Q: The target is the molybdopterin synthase sulfur carrier subunit from Verrucomicrobiota: MNSEERTVRLLLFAQARELLGFREHWVSVRAEETPREILERIAPGFFEKIPGARVSLDLEYCSWDAPVGDADEMAVLPPVSGG

The starting nanobody, numbered sequentially along its chain, is: EVQLVESGGGVVQPGGSLRLSCAASGFTLSDYYMYWYRQAAGIERELIAAISRKGAIRYVDSVKGRFTISRDNSENTMYLQMNSLRAEDTGLYYCARHNPYSAYSYNSEGIRLSWGQGTLVTVSS

Predicted starting complex, target first:
């Protein structure tokens, strides 16, 4: 029932884009998946290389461990620099 | 039937302005994540602006401060106000709707975005 997949646009910025080699990608997700789980299956070892990376869903920052829900876009942003 | 119709393109000198419209039919525009893309000759379409269902807005850096996306839900129409136009802004401009539940399981290629036909913007000097 809740295994229905939906397509989300994954956007990568700065170091994440350089590491993975693409700017955007369409990803099939389930609503109960978290951005962490999604990124771990797409790019194993990502968090070891960019541990302070941030994430947004539908243009709002969120926890890496919040469900993706009905979001249309997931963006992976660089760590806060200077702070 | 889902339909997106762009209009408002034209020829303009550098520094000029244009306002593009994307009239939607067959769906309620504010129920969907919507985009503006553009395509210069010989180049893949590029995302330039997006508006979420709740009205949050994103621009790519090359247009930020010059372009403004908006929508009028009473007219079921999305707009792109383009100011300070440059030669590199020349191209075919499309609006697009995100289709998160494209029918992958029905042995059809999912259509992730629904597109309009585009409206041409030419910035010449």
């Amino acid at each position: 029932m809740n295994s229905e997949e939906r397509t989300v646009r994954l956007l990568l910025f700065a170091q994440a884009r350089e590491l993975l080699g693409f700017r955007e990608h369409w990803v099939s997700v389930r609503a109960e998946e978290t951005p962490r789980e999604i990124l771990e299956r797409i790019a194993p070892g990502f968090f070891e290389k960019i541990p302070g990376a941030r994430v947004s869903l539908d243009l709002e920052y969120c926890s890496w461990d919040a469900p993706v829900g009905d979001a249309d876009e997931m963006a992976v942003l660089p760590p806060v620099s200077g702070g | 039937e889902v339909q997106l119709v762009e209009s408002g393109g034209g020829v303009v000198q550098p520094g000029g302005s244009l306002r593009l419209s994307c009239a939607a039919s067959g769906f309620t525009l504010s129920d969907y994540y919507m985009y503006w893309y553009r395509q210069a000759a010989g180049i893949e379409r590029e995302l330039i602006a997006a508006i979420s269902r709740k009205g949050a807005i994103r621009y790519v850096d090359s247009v930020k401060g010059r372009f403004t996306i908006s929508r009028d839900n009473s007219e079921n129409t999305m707009y792109l106000q383009m100011n300070s136009l440059r030669a590199e802004d020349t191209g075919l401009y499309y609006c697009a709707r995100h289709n998160p539940y494209s029918a992958y399981s029905y042995n059809s290629e999912g259509i992730r975005l629904s597109w309009g036909q585009g409206t041409l913007v030419t910035v010449s000097s």

A: All structures and binding changes here are computed predictions, not measurements.

Q: Does R58I/Y101N make the binder bind better?

A: No, predicted binding is worse. Binder Arg58 in CDR2 lies against target Leu59 and forms a salt bridge with Glu73, while Tyr101 in CDR3 hydrogen-bonds to target Arg6. The variant has no reliable pose, but isoleucine cannot pair with a charge and asparagine has less reach, so either could contribute.

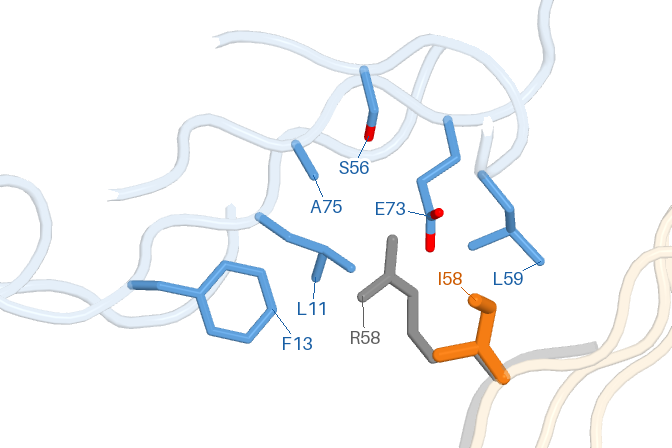
R58I is overlaid on the earlier pose near target Phe13, Leu59 and Glu73, with the old side chain gray, the new one orange and target residues blue. Here and below, any dashes link polar atoms that lie close in one sampled model; the discussion ignores those that don't recur across predictions.

Q: If we swap in R58P/R112L, does the binder hold on any differently?

A: Yes, it is predicted to lose hold, and its placement is uncertain. Proline also gives up Arg58's charge and may strain the backbone. Leucine replaces CDR3's Arg112, which rests against target Thr7 and Trp26.

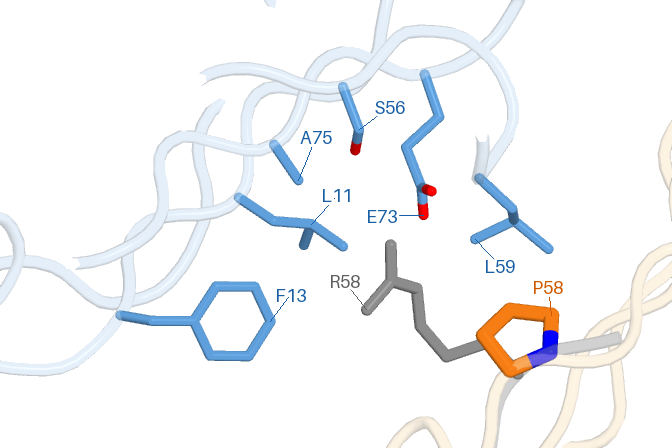
R58P is overlaid on the earlier pose beside target Leu59 and Glu73.

Q: Would you keep R53Y/H98T or drop it?

A: Drop it; modelled binding suffers. Arg53 in CDR2 forms salt bridges with target Asp58, Asp70 and Asp72, and His98 in CDR3 contacts target Thr7, Trp26 and Asp72. No dependable pose emerges, though neutral tyrosine seems a poor match for that acidic cluster.

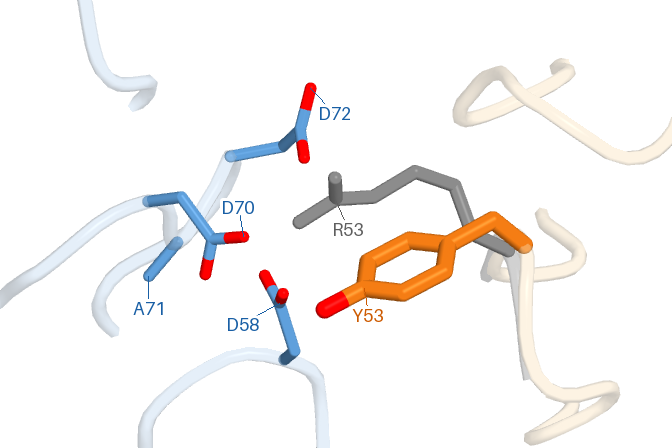
R53Y is overlaid on the earlier pose among target Asp58, Asp70 and Asp72.

Q: After Y33S, does the binder attach better than before?

A: No, it is expected to attach less well. Tyr33 in CDR1 sits against target Asp58, Asp72 and Glu73, hydrogen-bonding to the last. Serine may be too small to fill that space, although its contacts are unresolved.

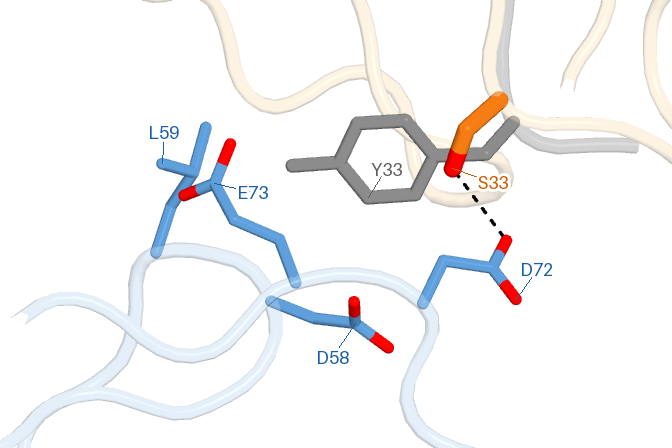
Y33S is shown with target Asp58, Leu59, Asp72 and Glu73.

Q: Before I order Y33H/P100T, does it hurt binding?

A: Yes, predicted binding suffers, with no settled pose. Histidine is smaller and more polar than Tyr33. Binder Pro100 shares a backbone hydrogen bond with target Thr7, and threonine might loosen that part of CDR3.

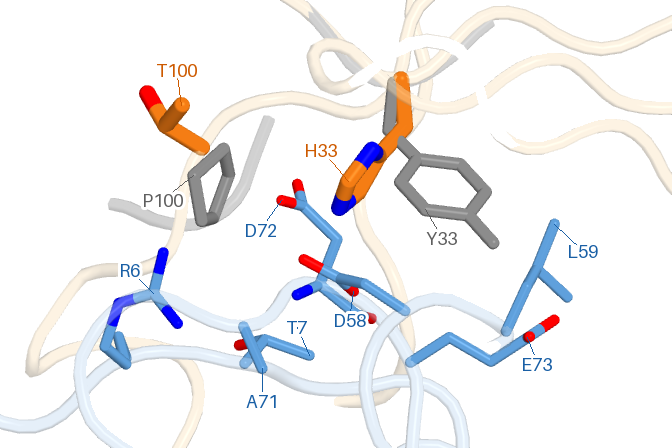
Y33H/P100T is overlaid on the earlier pose near target Thr7, Asp72 and Glu73.

Q: Does Y33D lose affinity for the target?

A: Yes, computed affinity falls. The variant cannot be placed reliably, but it trades the ring for a negative charge, which the nearby target carboxylates would probably repel.

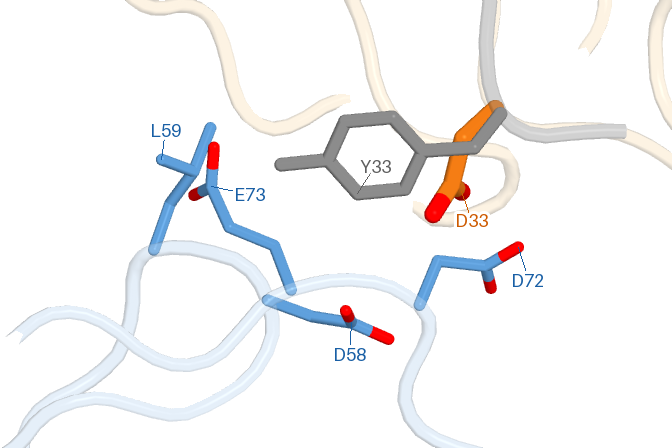
Y33D is overlaid on the earlier pose beside target Asp58, Asp72 and Glu73.

Q: Does R53K/R112S improve binding?

A: No, it is predicted to bind worse, and its pose is doubtful. Lysine keeps Arg53's charge but may not span the target aspartates as arginine's broad head does. Serine offers target Thr7 and Trp26 less surface than Arg112, so either substitution could be responsible.

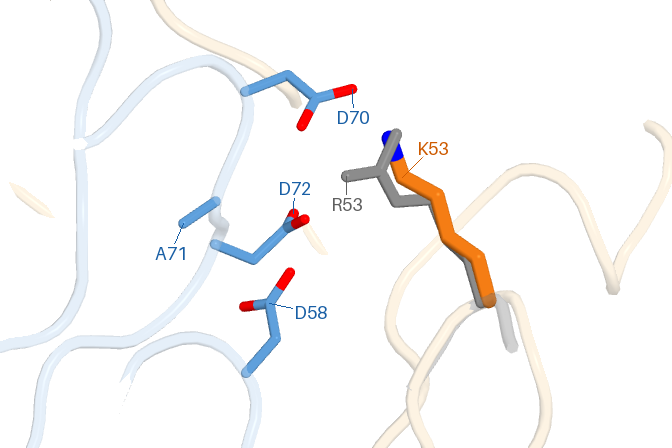
R53K is overlaid on the earlier pose among target Asp58, Asp70 and Asp72.

Q: With Y33L/S52G swapped in, does the binder hold on differently?

A: Yes, it is predicted to hold on better, and this replaces the starting design as the baseline. Leu33 gives up tyrosine's hydrogen bond and nestles against target Leu59 and Glu73. Gly52 in CDR2 grazes Leu59, where serine had no steady contact.

Elsewhere, binder Tyr35 gains a hydrogen bond to target Glu73, and binder Ala50 and Ala56 reach target Leu59 and Glu60, respectively. CDR3 loses hydrogen bonds to target Arg6, Thr7 and Asp72. Better packing around Leu59 may outweigh those losses, but this step cannot credit either substitution alone.

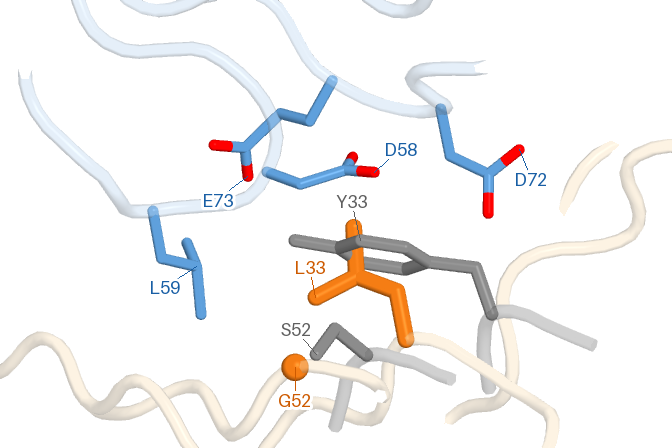
Y33L/S52G is shown with target Asp58, Leu59, Asp72 and Glu73.

Q: Would you keep Y35Q/R58K?

A: Drop it; modelled binding suffers badly. Tyr35 in CDR1 hydrogen-bonds to target Arg9 and Glu73, and binder Arg58 pairs with Glu73 while covering Leu59. Glutamine and lysine may not reproduce that geometry, though there is no trustworthy pose to confirm it.

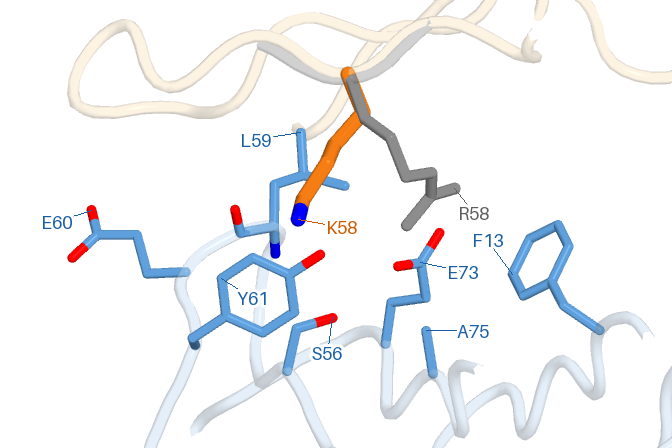
R58K is overlaid on the earlier pose near target Phe13, Leu59 and Glu73.

Q: After R53H/A56M, does the binder attach better?

A: No, it is expected to attach far less well, with no clear placement. Histidine is shorter than Arg53 and mostly neutral, which probably suits the target aspartates poorly. Methionine may crowd the spot where CDR2's Ala56 meets target Leu59 and Glu60.

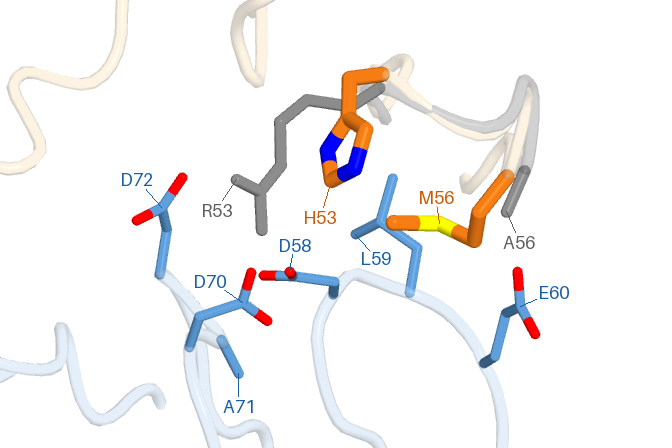
R53H/A56M is overlaid on the earlier pose near target Asp58, Leu59, Glu60, Asp70 and Asp72.

Q: Before G110D/R112I goes on the order sheet, does it hurt binding?

A: Yes, predicted binding drops sharply. Gly110 in CDR3 has no lasting target contact, but aspartate could restrict the loop, and isoleucine may fit target Trp26 less well than Arg112. The new contacts are undetermined, so both ideas are tentative.

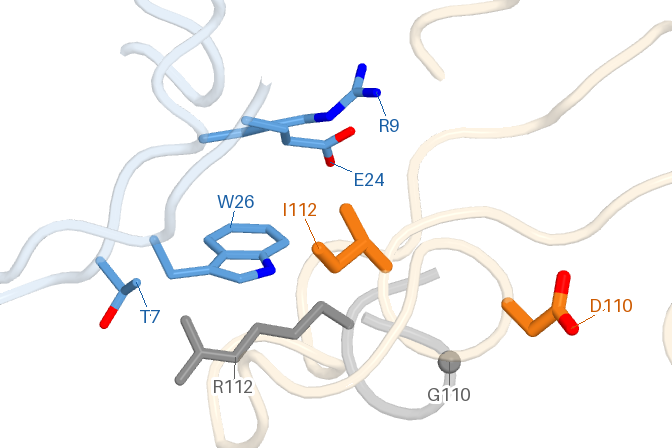
G110D/R112I is shown with target Thr7, Arg9, Glu24 and Trp26.

Q: Does R112L alone lose affinity?

A: Yes, computed affinity is lower. Leucine keeps the contact with target Trp26 and adds Thr7, but binder Arg53 loses its salt bridge to target Asp72, and binder Ala56 leaves target Glu60. The cost may come from a shift across the interface.

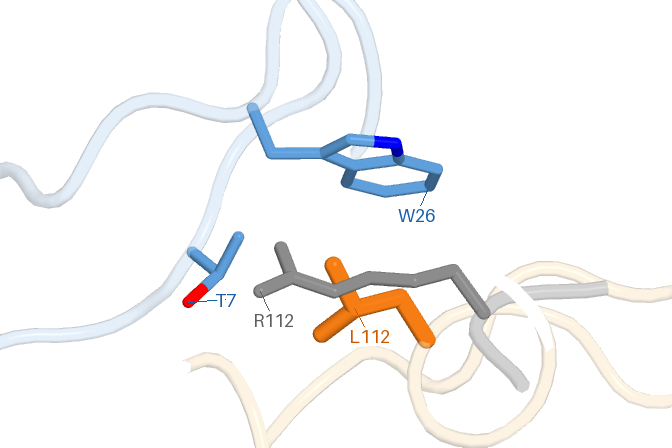
R112L is shown beside target Thr7 and Trp26.

Q: Does Y104S make the binder bind better?

A: Yes, predicted binding goes up, and Ser104 joins the baseline. Neither tyrosine nor serine at this CDR3 position consistently touches the target, so the contacts do not explain the gain.

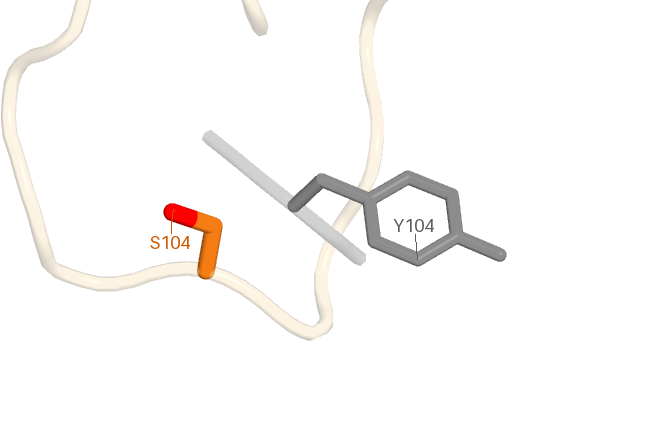
Y104S is shown with the old binder overlaid on the new pose and no target residue near enough to draw.

Q: If we swap in L113W, does the hold change?

A: Yes, the modelled hold is much weaker. Leu113 in CDR3 only brushes target Arg9, whereas tryptophan presses against Arg9 and Trp26. Binder Ala56 loses target Glu60, however, so the bulky ring may nudge the binder out of position.

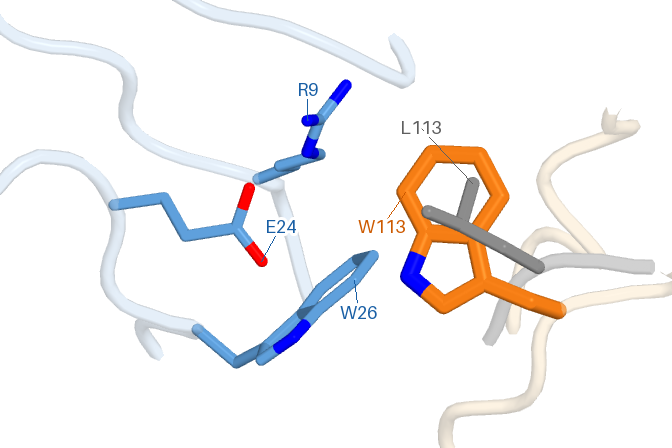
L113W is shown with target Arg9, Glu24 and Trp26.

Q: Would you keep N107F/R112L or drop it?

A: Drop it; predicted binding is far worse. Leucine stays against target Trp26 but forfeits the hydrogen bond that Arg112 now makes to target Thr7. CDR3 position 107 has no steady target contact with either side chain, leaving its role unclear.

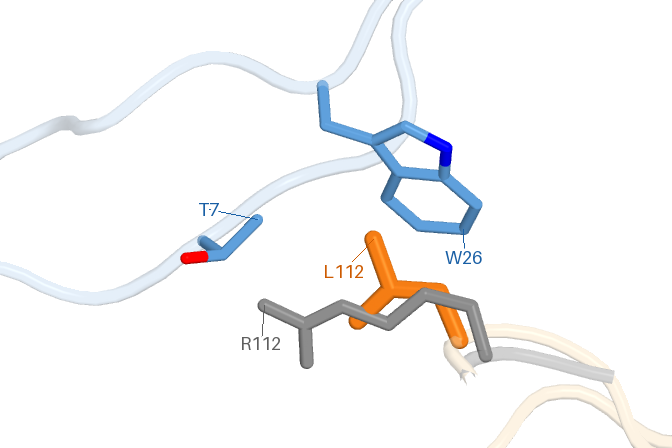
R112L is shown next to target Thr7 and Trp26.

Q: After L33Y, does the binder attach better?

A: No, it is expected to attach far less well, and its pose becomes uncertain. This isolates position 33: in this baseline, which carries Gly52, leucine beats the original tyrosine. Its compact, nonpolar side chain probably fits better against target Leu59 and Glu73.

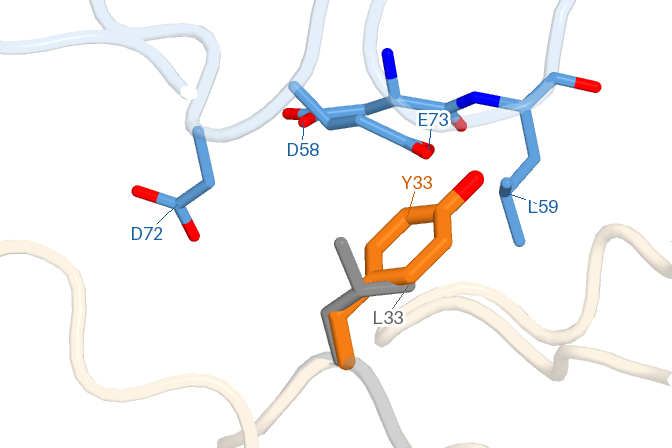
L33Y is overlaid on the earlier pose near target Asp58, Leu59, Asp72 and Glu73.

Q: Before I order G52S/P100R, does it hurt binding?

A: No, it is predicted to help, and it becomes the baseline. Restored Ser52 rests against target Leu59, which glycine only grazed. Where Pro100 skimmed target Asp72, Arg100 forms a salt bridge with it and hydrogen-bonds to the backbone of target Asp70. Binder His98 also gains contact with target Arg9. Another positive charge plausibly suits that acidic loop, though the two substitutions are not separated.

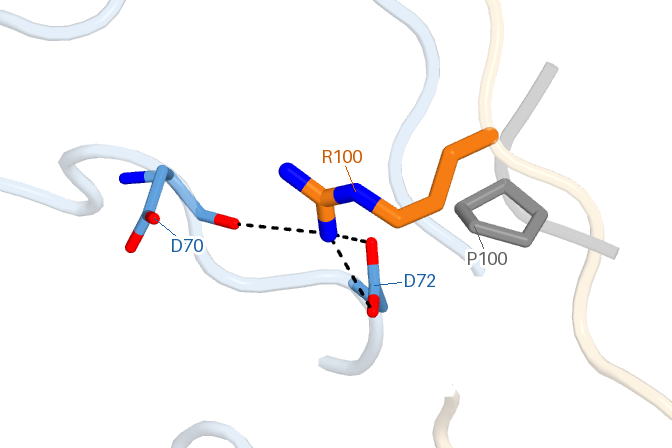
P100R is shown with target Asp70 and Asp72.

Q: Which design comes out best overall?

A: Y33L/P100R/Y104S is predicted to bind far better than the start, with moderate confidence in its interface: EVQLVESGGGVVQPGGSLRLSCAASGFTLSDYLMYWYRQAAGIERELIAAISRKGAIRYVDSVKGRFTISRDNSENTMYLQMNSLRAEDTGLYYCARHNRYSASSYNSEGIRLSWGQGTLVTVSS

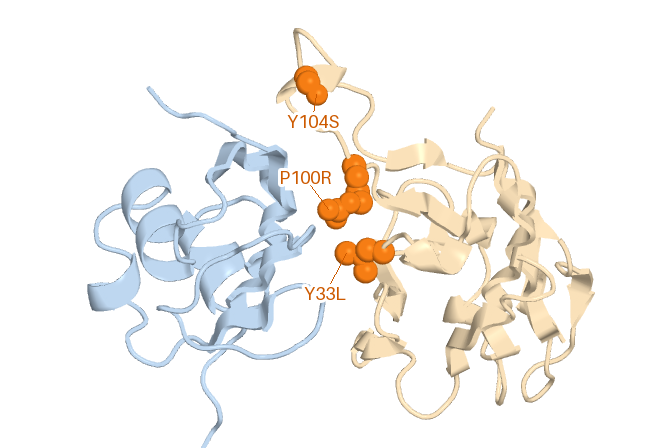
The final complex shows the target pale blue, the binder pale orange and the Y33L/P100R/Y104S side chains as orange spheres.

Q: What does this target want from a binder?

A: The predictions favor arginines facing its acidic residues: binder Arg53 at target Asp58, Asp70 and Asp72, binder Arg100 at Asp72, and binder Arg58 at Glu73, although each is only varied alongside another position. They also favor close packing around target Leu59, from binder Leu33 and the small Ala50, Ser52 and Ala56. Binder Tyr35 and Tyr37 supply hydrogen bonds to target Arg9, while binder His98, Arg112 and Leu113 cover target Trp26. Serine is preferred to tyrosine at binder position 104, for no evident reason.

In the binder, the predictions disfavor serine, aspartate or a return to tyrosine at 33, leucine at 112 and tryptophan at 113. Every variant replacing Arg53 or Arg58 also fares worse, even when lysine keeps the charge.